Raineya orbicola Por secretion system C-terminal sorting domain, the target: MYNPVLENWAVERVYPNPAQNKANIDLVALFDENYTIKLFNLQGIEMYEQKGSINKGFNQIEVQFGNNLPKGTYLLLLTTPSQMYQHKLIVQ
Starting nanobody (VHH), the binder: QVQLQESGGGLVQAGGSLRLSCAASGSISDSNAVGWYRQAPGKQREFVAISIRGRTYYAGSVKGRFTISRDNAKNTVYLQMNSLEPEDTAVYYCNVFKGADFYWGQGTQVTVSA

In silico complex, binder last:
């Protein structure tokens, strides 16, 4: 019988949206994990990747995609070994 | 607008398998992110699997047991669920990101008995 002790994190918000050269992700986590963030354009092409750490408790991750990302709508994926979160991000 | 309809849910004993289907009313391509989410009673909807441009991602709790796939010619997304556990009991929702919008199905119930 398996009883999982630690499972997930949850995103509270992603802001600003629209964003210019960066966005923040506020999230609360039950345990430490390493994350990967990717932005995909509407053609499904990965345009940005960032890796980092999630600590147990509150986290504010700054997604620093910079000024070279073309303006438009992106699919933001935040992944860890345990879970993934997706969000529509508008870059202006 | 894309309309999505899930099917293939049902009652299965622990250790069993099910294959879910999601039929889309419009064309989908590899450029469209497609995925599965689930919601158990009293819980928030949680990620299960996503596929975009040949890449796949899974929730840790289902990795190695579930496989997302698609048949773009049939505009259909699949979720093969093996080694089912009672904790997999939920309504399963299909999701597509197309044209800068998310589309959701109505869900199909999966119940895994001990």

Every structure and every binding outcome below is computed by a model, not measured in a laboratory. Residues are numbered sequentially along each chain.

Introducing Y58F and D101E into the starting binder is predicted to raise binding to the target, by a plain margin. Position 58, in CDR2, has no steady target contact as tyrosine or as phenylalanine. Position 101, in CDR3, forms a salt bridge with the target's K88 both before and after, since glutamate keeps aspartate's negative charge on a side chain one carbon longer. The binder's R55 also gains packing against the target's E46. The longer acid may suit K88 slightly better, but the contacts hardly change and the two swaps are not separated. Both are carried forward, and this mutant becomes the incumbent.

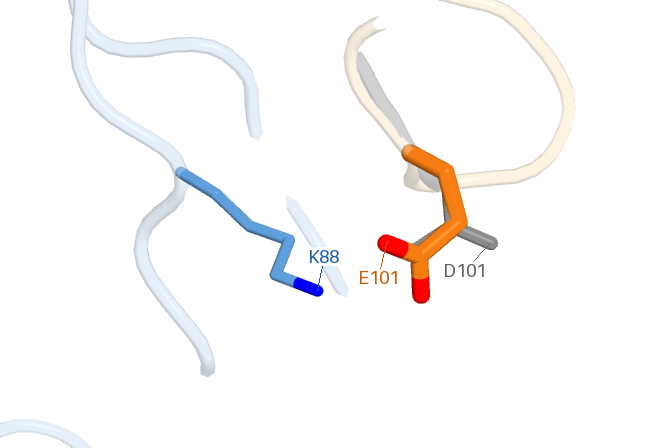
Close-up of D101E beside the target's K88, with the old side chain in gray, the new one in orange and the target's residue in blue. Here and below, any dashes link polar atoms that lie close in one sampled model; the discussion ignores those that don't recur across predictions.

Substitution set S31G, Y57I; standing against the incumbent: predicted to match it. In CDR1, S31 rests on the target's Q43; glycine gives up that side-chain contact, and its backbone hydrogen-bonds to the backbone of G44 instead. In CDR2, Y57 hydrogen-bonds to the target's K38 and packs against L77 and T79, whereas isoleucine, which has no polar group to offer K38, keeps only T79. The binder's Y37 and R53 also lose some packing. The new backbone bond perhaps offsets part of what is lost, though the contacts alone would not foretell a tie. Neither swap is kept.

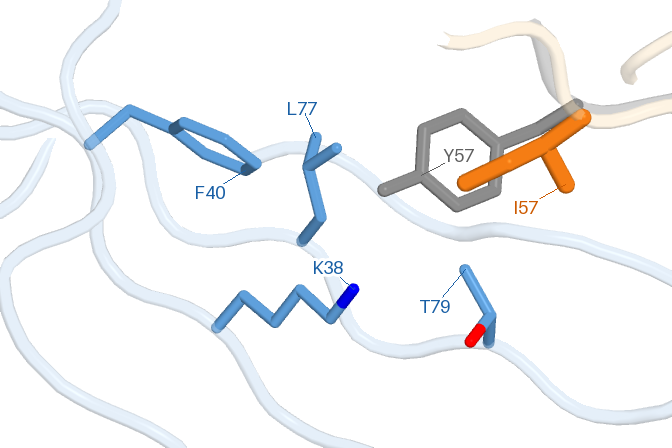
Close-up of Y57I with the target's K38, F40, L77 and T79.

Evaluated: F97Y with A100F. This mutant is predicted to bind far more weakly than the incumbent. Both positions are in CDR3. In the incumbent, F97 sits against the target's L42, L75 and K88, while A100 packs against L42 and T73 and uses its backbone to hydrogen-bond to K88. The mutant is modelled in a different pose, where Y97 packs against and hydrogen-bonds to the target's Q60 and also touches the target's F58, and F100 meets Q60. The added bulk at 100 may not fit the original site, but the pair does not show which swap moves the binder. The incumbent stands.

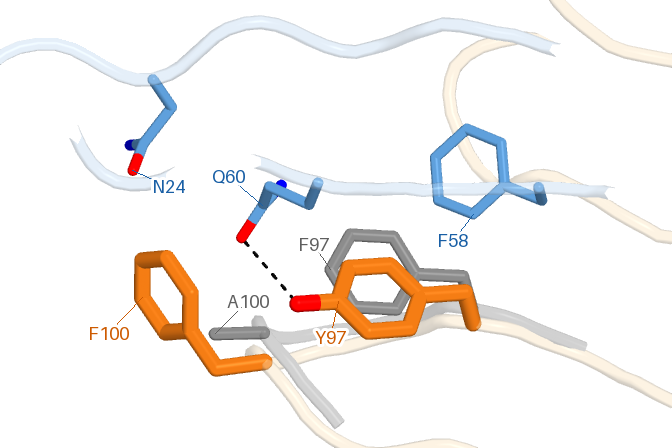
Close-up of F97Y and A100F, the old binder laid onto the new pose, with the target's N24, F58 and Q60.

The S31L, R53Q mutant's engagement with the target likely fades, and by a large amount. L31, in CDR1, still packs against the target's Q43, as serine does. The CDR2 position changes more: R53 hydrogen-bonds to the backbone of Q43 and lies against G44 and I45, while Q53 retains only the contact with G44. The binder's R55 also stops packing against the target's E46. A plausible reason is that glutamine, shorter and uncharged, cannot replace arginine's reach along this loop. Neither swap is carried forward.

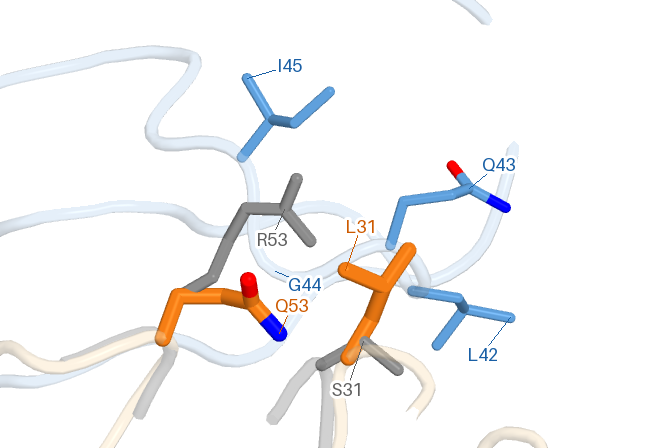
Close-up of S31L and R53Q with the target's L42, Q43, G44 and I45.

Introduce A33I and F97W and what you get is a large predicted decline in binding. A33, in CDR1, only grazes the target's L75 in the incumbent, and F97, in CDR3, covers L42, L75 and K88. Both replacements are larger and still hydrophobic, so greasy character is not what is lost. Extra volume may be hard to accommodate here, but the model settles on no reliable placement for this mutant, so there are no new contacts to test that idea. The incumbent is unchanged.

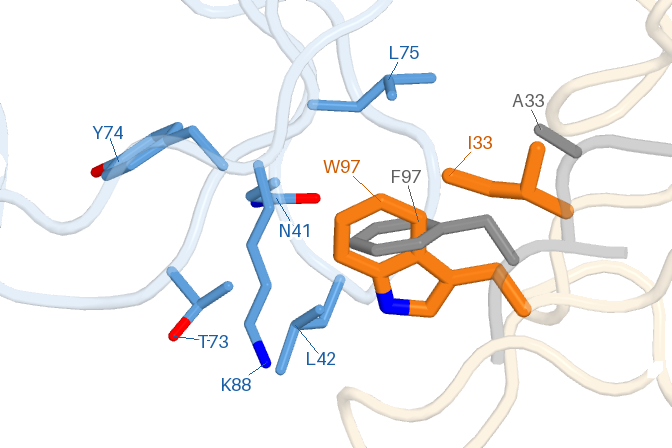
Close-up of A33I and F97W with the target's N41, L42, T73, Y74, L75 and K88.

The binding call for Y57L with N95Q against the target is a large predicted loss. In CDR2, Y57 hydrogen-bonds to the target's K38 and packs against L77 and T79; leucine has no hydroxyl or ring, loses the bond and only skims the other two. In CDR3, Q95 preserves the hydrogen bond that N95 makes to the target's Q86. The binder's I50 gains contact with L77, but the backbone bond from G60 to the target's S82 disappears, as does F102's packing on K88. The weakened contacts at 57 may contribute, though the longer amide at 95 is not cleared. Both swaps are dropped.

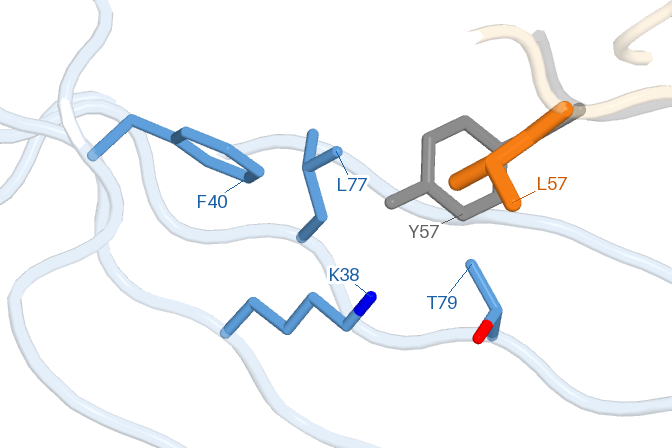
Close-up of Y57L with the target's K38, F40, L77 and T79.

Introducing A100L and F102L is predicted to lower binding to the target, and by a wide margin. Both residues lie in CDR3. A100 fits against the target's L42 and T73, with its backbone bonded to K88; F102 spreads over L75, Q86, H87 and K88. Leucine adds bulk at the first position and removes an aromatic ring at the second. Either change could disturb the fit, but the model offers no trustworthy pose from which to choose between them. The incumbent keeps alanine and phenylalanine.

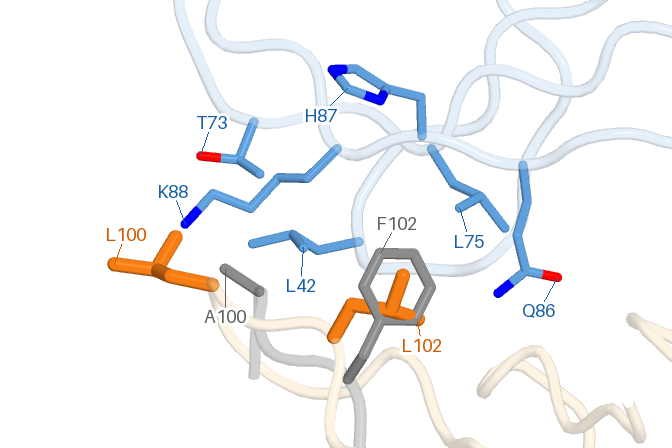
Close-up of A100L and F102L with the target's L42, T73, L75, Q86, H87 and K88.

Substitution set F97Y, F102R; standing against the incumbent: predicted to underperform it, by a plain margin. These CDR3 phenylalanines cover the target's L42, L75, Q86, H87 and K88 between them. In the mutant the binder is modelled elsewhere on the target: Y97 packs against the target's F58 and Q60, and the side chain of R102 hydrogen-bonds to the backbone of the target's F58. A positive charge at 102 would sit poorly near the target's K88, which may help explain why the original pose is abandoned. Neither swap is retained.

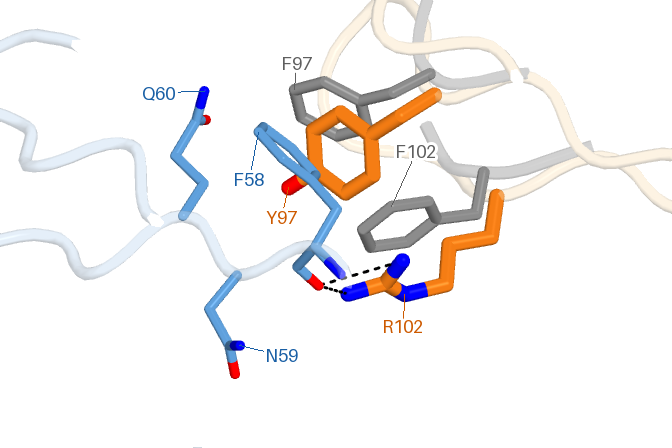
Close-up of F97Y and F102R, the old binder laid onto the new pose, with the target's F58, N59 and Q60.

Evaluated: F97N with A100E. This mutant is predicted to bind far more weakly than the incumbent. Again both changes are in CDR3, and again the pose shifts. F97 leaves its place on the target's L42, L75 and K88, and N97 instead packs against the target's F58 and hydrogen-bonds to Q60. A100 gives up L42, T73 and its backbone bond to K88; E100 forms a salt bridge with the target's K22 but lies close to the like charge of E62. Polar asparagine is probably a poor match for the greasy surface that F97 covers, though the share owed to A100E is unknown. The incumbent remains.

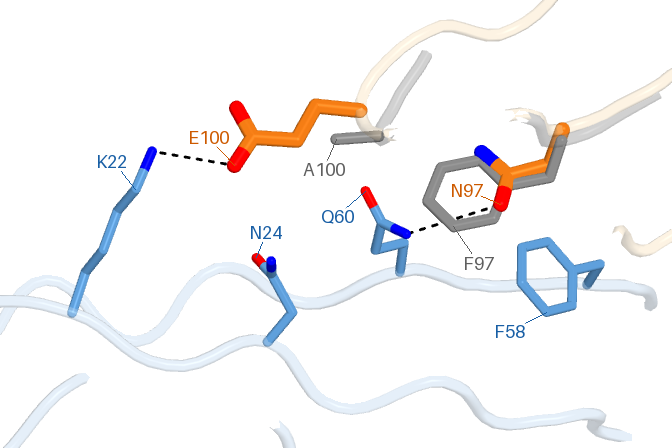
Close-up of F97N and A100E, the old binder laid onto the new pose, with the target's K22, N24, F58 and Q60.

The R55H, F97A mutant's engagement with the target likely fades, and sharply. In CDR2, R55 forms a salt bridge with the target's E46 and packs against it, although its positive charge also lies near that of K38. In CDR3, F97 packs against L42, L75 and K88. Histidine is shorter and carries a full positive charge less readily, while alanine removes nearly all of phenylalanine's side chain. Losing that hydrophobic bulk is a likely cost, but no dependable pose exists to confirm it or to weigh it against the change at 55. Neither swap goes forward.

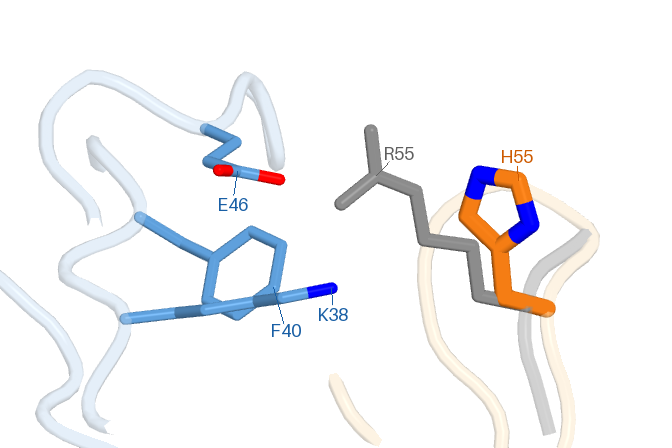
Close-up of R55H, the variant laid onto the earlier design's pose, with the target's K38, F40 and E46.

Introduce F97D and F102L and what you get is a large predicted decline in binding. Both CDR3 residues share the target's L75 and K88; F97 also reaches L42, and F102 reaches Q86 and H87. Aspartate puts a small, charged group where a ring lay against leucines, and leucine keeps position 102 hydrophobic but not aromatic. The charge near L42 and L75 is probably unfavorable, even with K88 close by. With no reliable placement of the mutant, that remains a guess, and the incumbent is kept.

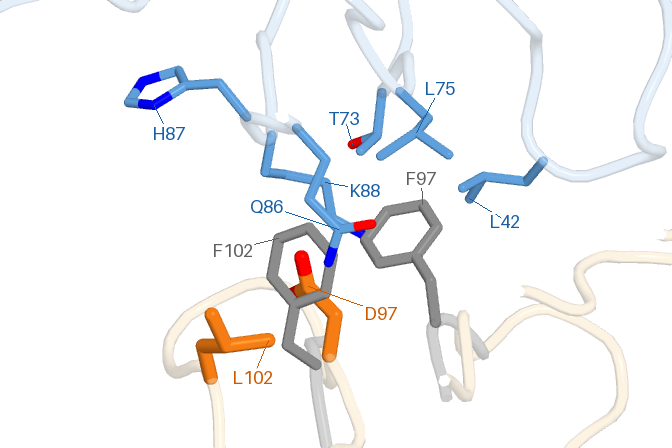
Close-up of F97D and F102L with the target's L42, T73, L75, Q86, H87 and K88.

The binding call for F97D with A100K against the target is a large predicted loss. F97 and A100, both in CDR3, meet on the target's L42; F97 adds L75 and K88, and A100 adds T73 and a backbone hydrogen bond to K88. The mutant brings a negative charge to 97 and a long, positive side chain to 100. Lysine there may be repelled by the target's K88 as well as being bulkier than alanine. The model gives no firm pose, so the two effects cannot be told apart. Both swaps are set aside.

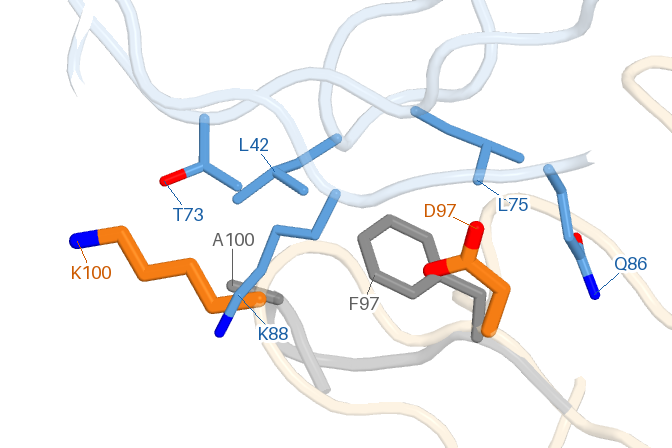
Close-up of F97D and A100K, the variant laid onto the earlier design's pose, with the target's L42, T73, L75, Q86 and K88.

Introducing Y57L and A59G is predicted to lower binding to the target, again by a large margin. Both sit in CDR2. L57 loses the hydrogen bond to the target's K38 and the packing on L77, leaving a faint touch on T79. A59 has only a slight contact with S82, and glycine has none that is steady. I50 gains L77, while Y37 loses packing on Q86, R55 loses packing on E46, and G60 loses its backbone bond to S82. Glycine's added flexibility might loosen the loop, but the contacts do not single out either swap. The incumbent stays.

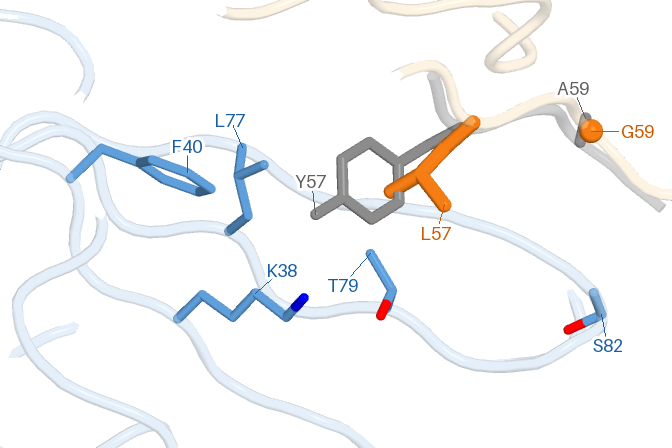
Close-up of Y57L and A59G with the target's K38, F40, L77, T79 and S82.

Substitution set F97E, F102W; standing against the incumbent: predicted to underperform it by far. In CDR3, F97 lies on the target's L42, L75 and K88, and F102 on L75, Q86, H87 and K88. Glutamate replaces a ring with a charged chain; tryptophan stays aromatic but is larger. The charge is likely unwelcome beside the leucines, yet the larger ring could also be at fault, and no settled pose is available to decide. Neither change is adopted.

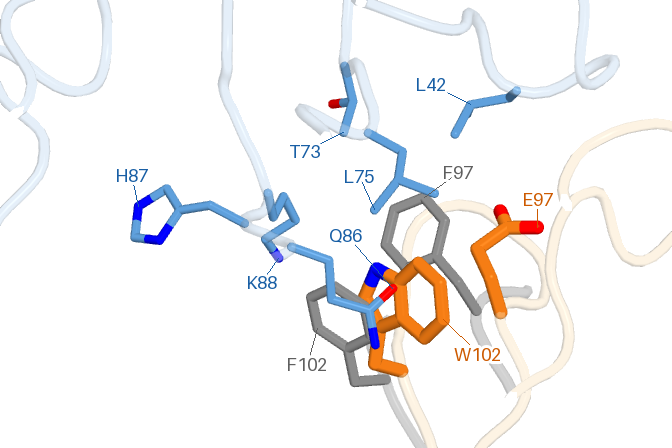
Close-up of F97E and F102W, the variant laid onto the earlier design's pose, with the target's L42, T73, L75, Q86, H87 and K88.

Evaluated: I50Q with I52T. This mutant is predicted to bind far more weakly than the incumbent. Both residues are in CDR2. I50 packs against the target's M84; Q50 keeps that contact, adds L77 and hydrogen-bonds to Q86. I52 packs against F40 and G44, while the smaller, more polar threonine makes only marginal contact with them. R55 also loses its packing on E46, and Y57 loses its bond to K38. The extra contacts at 50 do not rescue the prediction, perhaps because burying a polar amide among hydrophobic residues is costly. Both isoleucines remain in the incumbent.

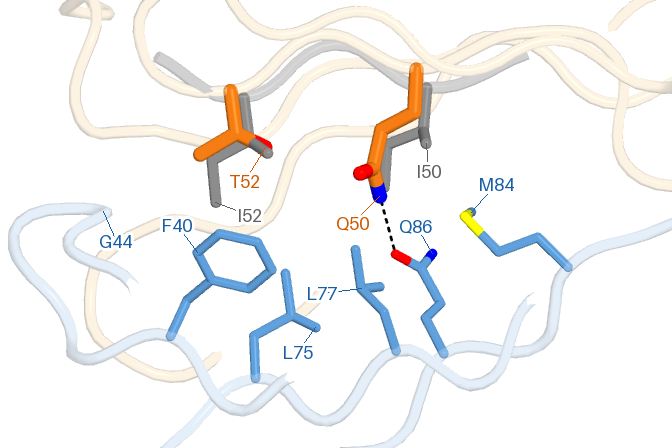
Close-up of I50Q and I52T with the target's F40, G44, L75, L77, M84 and Q86.

The Y57F, F102D mutant's engagement with the target likely fades, by a large amount. In CDR2, phenylalanine keeps the ring of Y57 but not the hydroxyl, so the side chain can no longer hydrogen-bond to the target's K38. In CDR3, aspartate replaces the ring that F102 lays over L75, Q86, H87 and K88. Swapping that broad hydrophobic surface for a small charged group is the more drastic change and may dominate, but the model finds no convincing pose to show it. The incumbent is untouched.

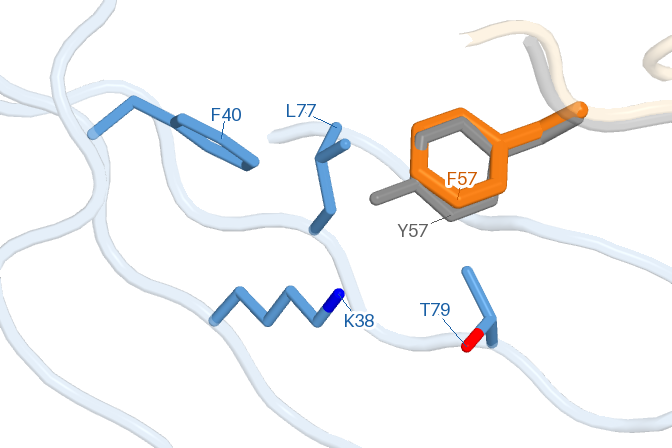
Close-up of Y57F, the variant laid onto the earlier design's pose, with the target's K38, F40, L77 and T79.

Introduce S31L and R55K and what you get is a predicted improvement in binding, plain in size. L31, in CDR1, packs against the target's Q43 just as S31 does. In CDR2, K55 keeps the salt bridge to E46, although arginine's packing on that residue is gone; the close approach of like charges between R55 and the target's K38 is no longer seen either. Easing that repulsion while keeping the E46 pairing may help. I50 also gains contact with L77. The pair does not reveal how much each swap contributes, and both are carried into a new incumbent.

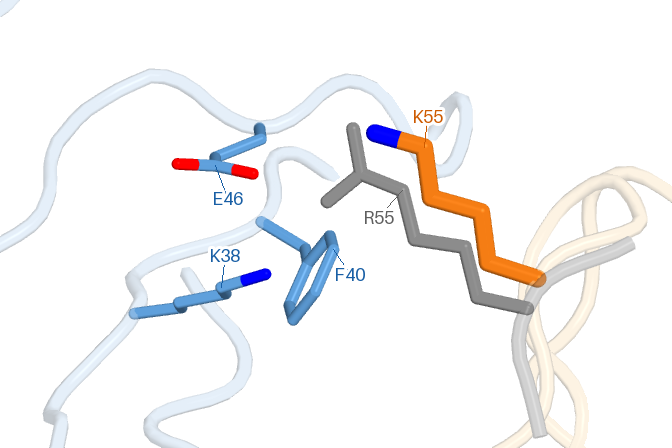
Close-up of R55K with the target's K38, F40 and E46.

The binding call for Y57L with F58L against the target is a large predicted loss. Both positions are in CDR2. In the incumbent, Y57 hydrogen-bonds to the target's K38 and packs against L77, while F58, itself an earlier swap, only brushes M84. Two leucines remove both rings and the tyrosine's hydroxyl. Less aromatic surface and a missing polar partner for K38 may matter, but the mutant has no reliable pose, so its contacts cannot explain the result. Neither swap is accepted.

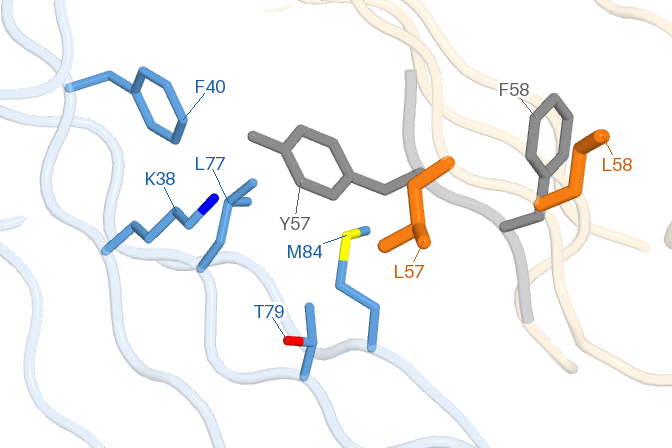
Close-up of Y57L and F58L with the target's K38, F40, L77, T79 and M84.

The last incumbent is therefore the best design overall, carrying S31L, R55K, Y58F and D101E, and it is predicted to bind far better than the starting binder: QVQLQESGGGLVQAGGSLRLSCAASGSISDLNAVGWYRQAPGKQREFVAISIRGKTYFAGSVKGRFTISRDNAKNTVYLQMNSLEPEDTAVYYCNVFKGAEFYWGQGTQVTVSA

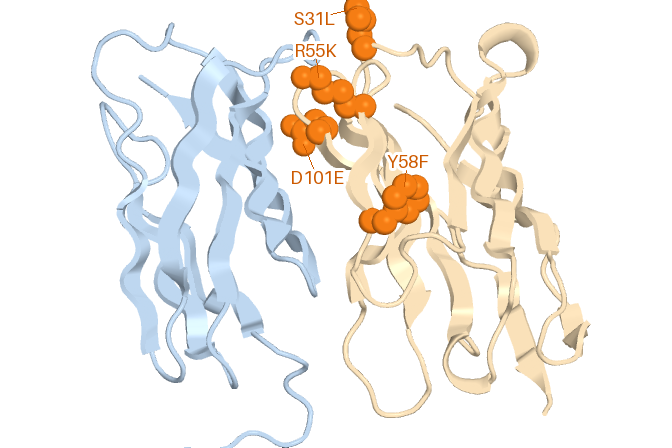
The whole final complex, with the target in pale blue, the binder in pale orange and the side chains that differ from the start as orange spheres.

What the predictions favor for this target is a CDR3 that keeps F97 and F102 as phenylalanines over L42, L75, Q86 and K88. Every replacement tried at either position, whether polar, charged, smaller or larger, belongs to a mutant predicted to lose, though always with a partner swap. Between them, A100 is best left small: phenylalanine, leucine, glutamate and lysine all appear in losing pairs. Position 101 needs an acid to pair with K88, and glutamate serves in the final design.

In CDR2, I50 and I52 favor hydrophobic side chains facing M84, L77 and F40; their polar replacements were tried only together. R53 is worth keeping for the Q43 to I45 loop, since S31L also occurs in a winning pair, which turns suspicion for the earlier loss toward R53Q. Position 55 wants a positive charge for E46, and lysine is the favored form. Tyrosine is the safest choice at 57: leucine sits in three losing pairs, yet isoleucine, paired with S31G, costs nothing overall, so the bond to K38 is not proven essential. N95 supplies a hydrogen bond to Q86, and glutamine's merit there is unresolved.

The things to avoid are charge or lost aromatic surface at 97 and 102, and bulk at 100. A new contact is no guarantee either, as I50Q shows: it gains several within a mutant predicted to bind far more weakly.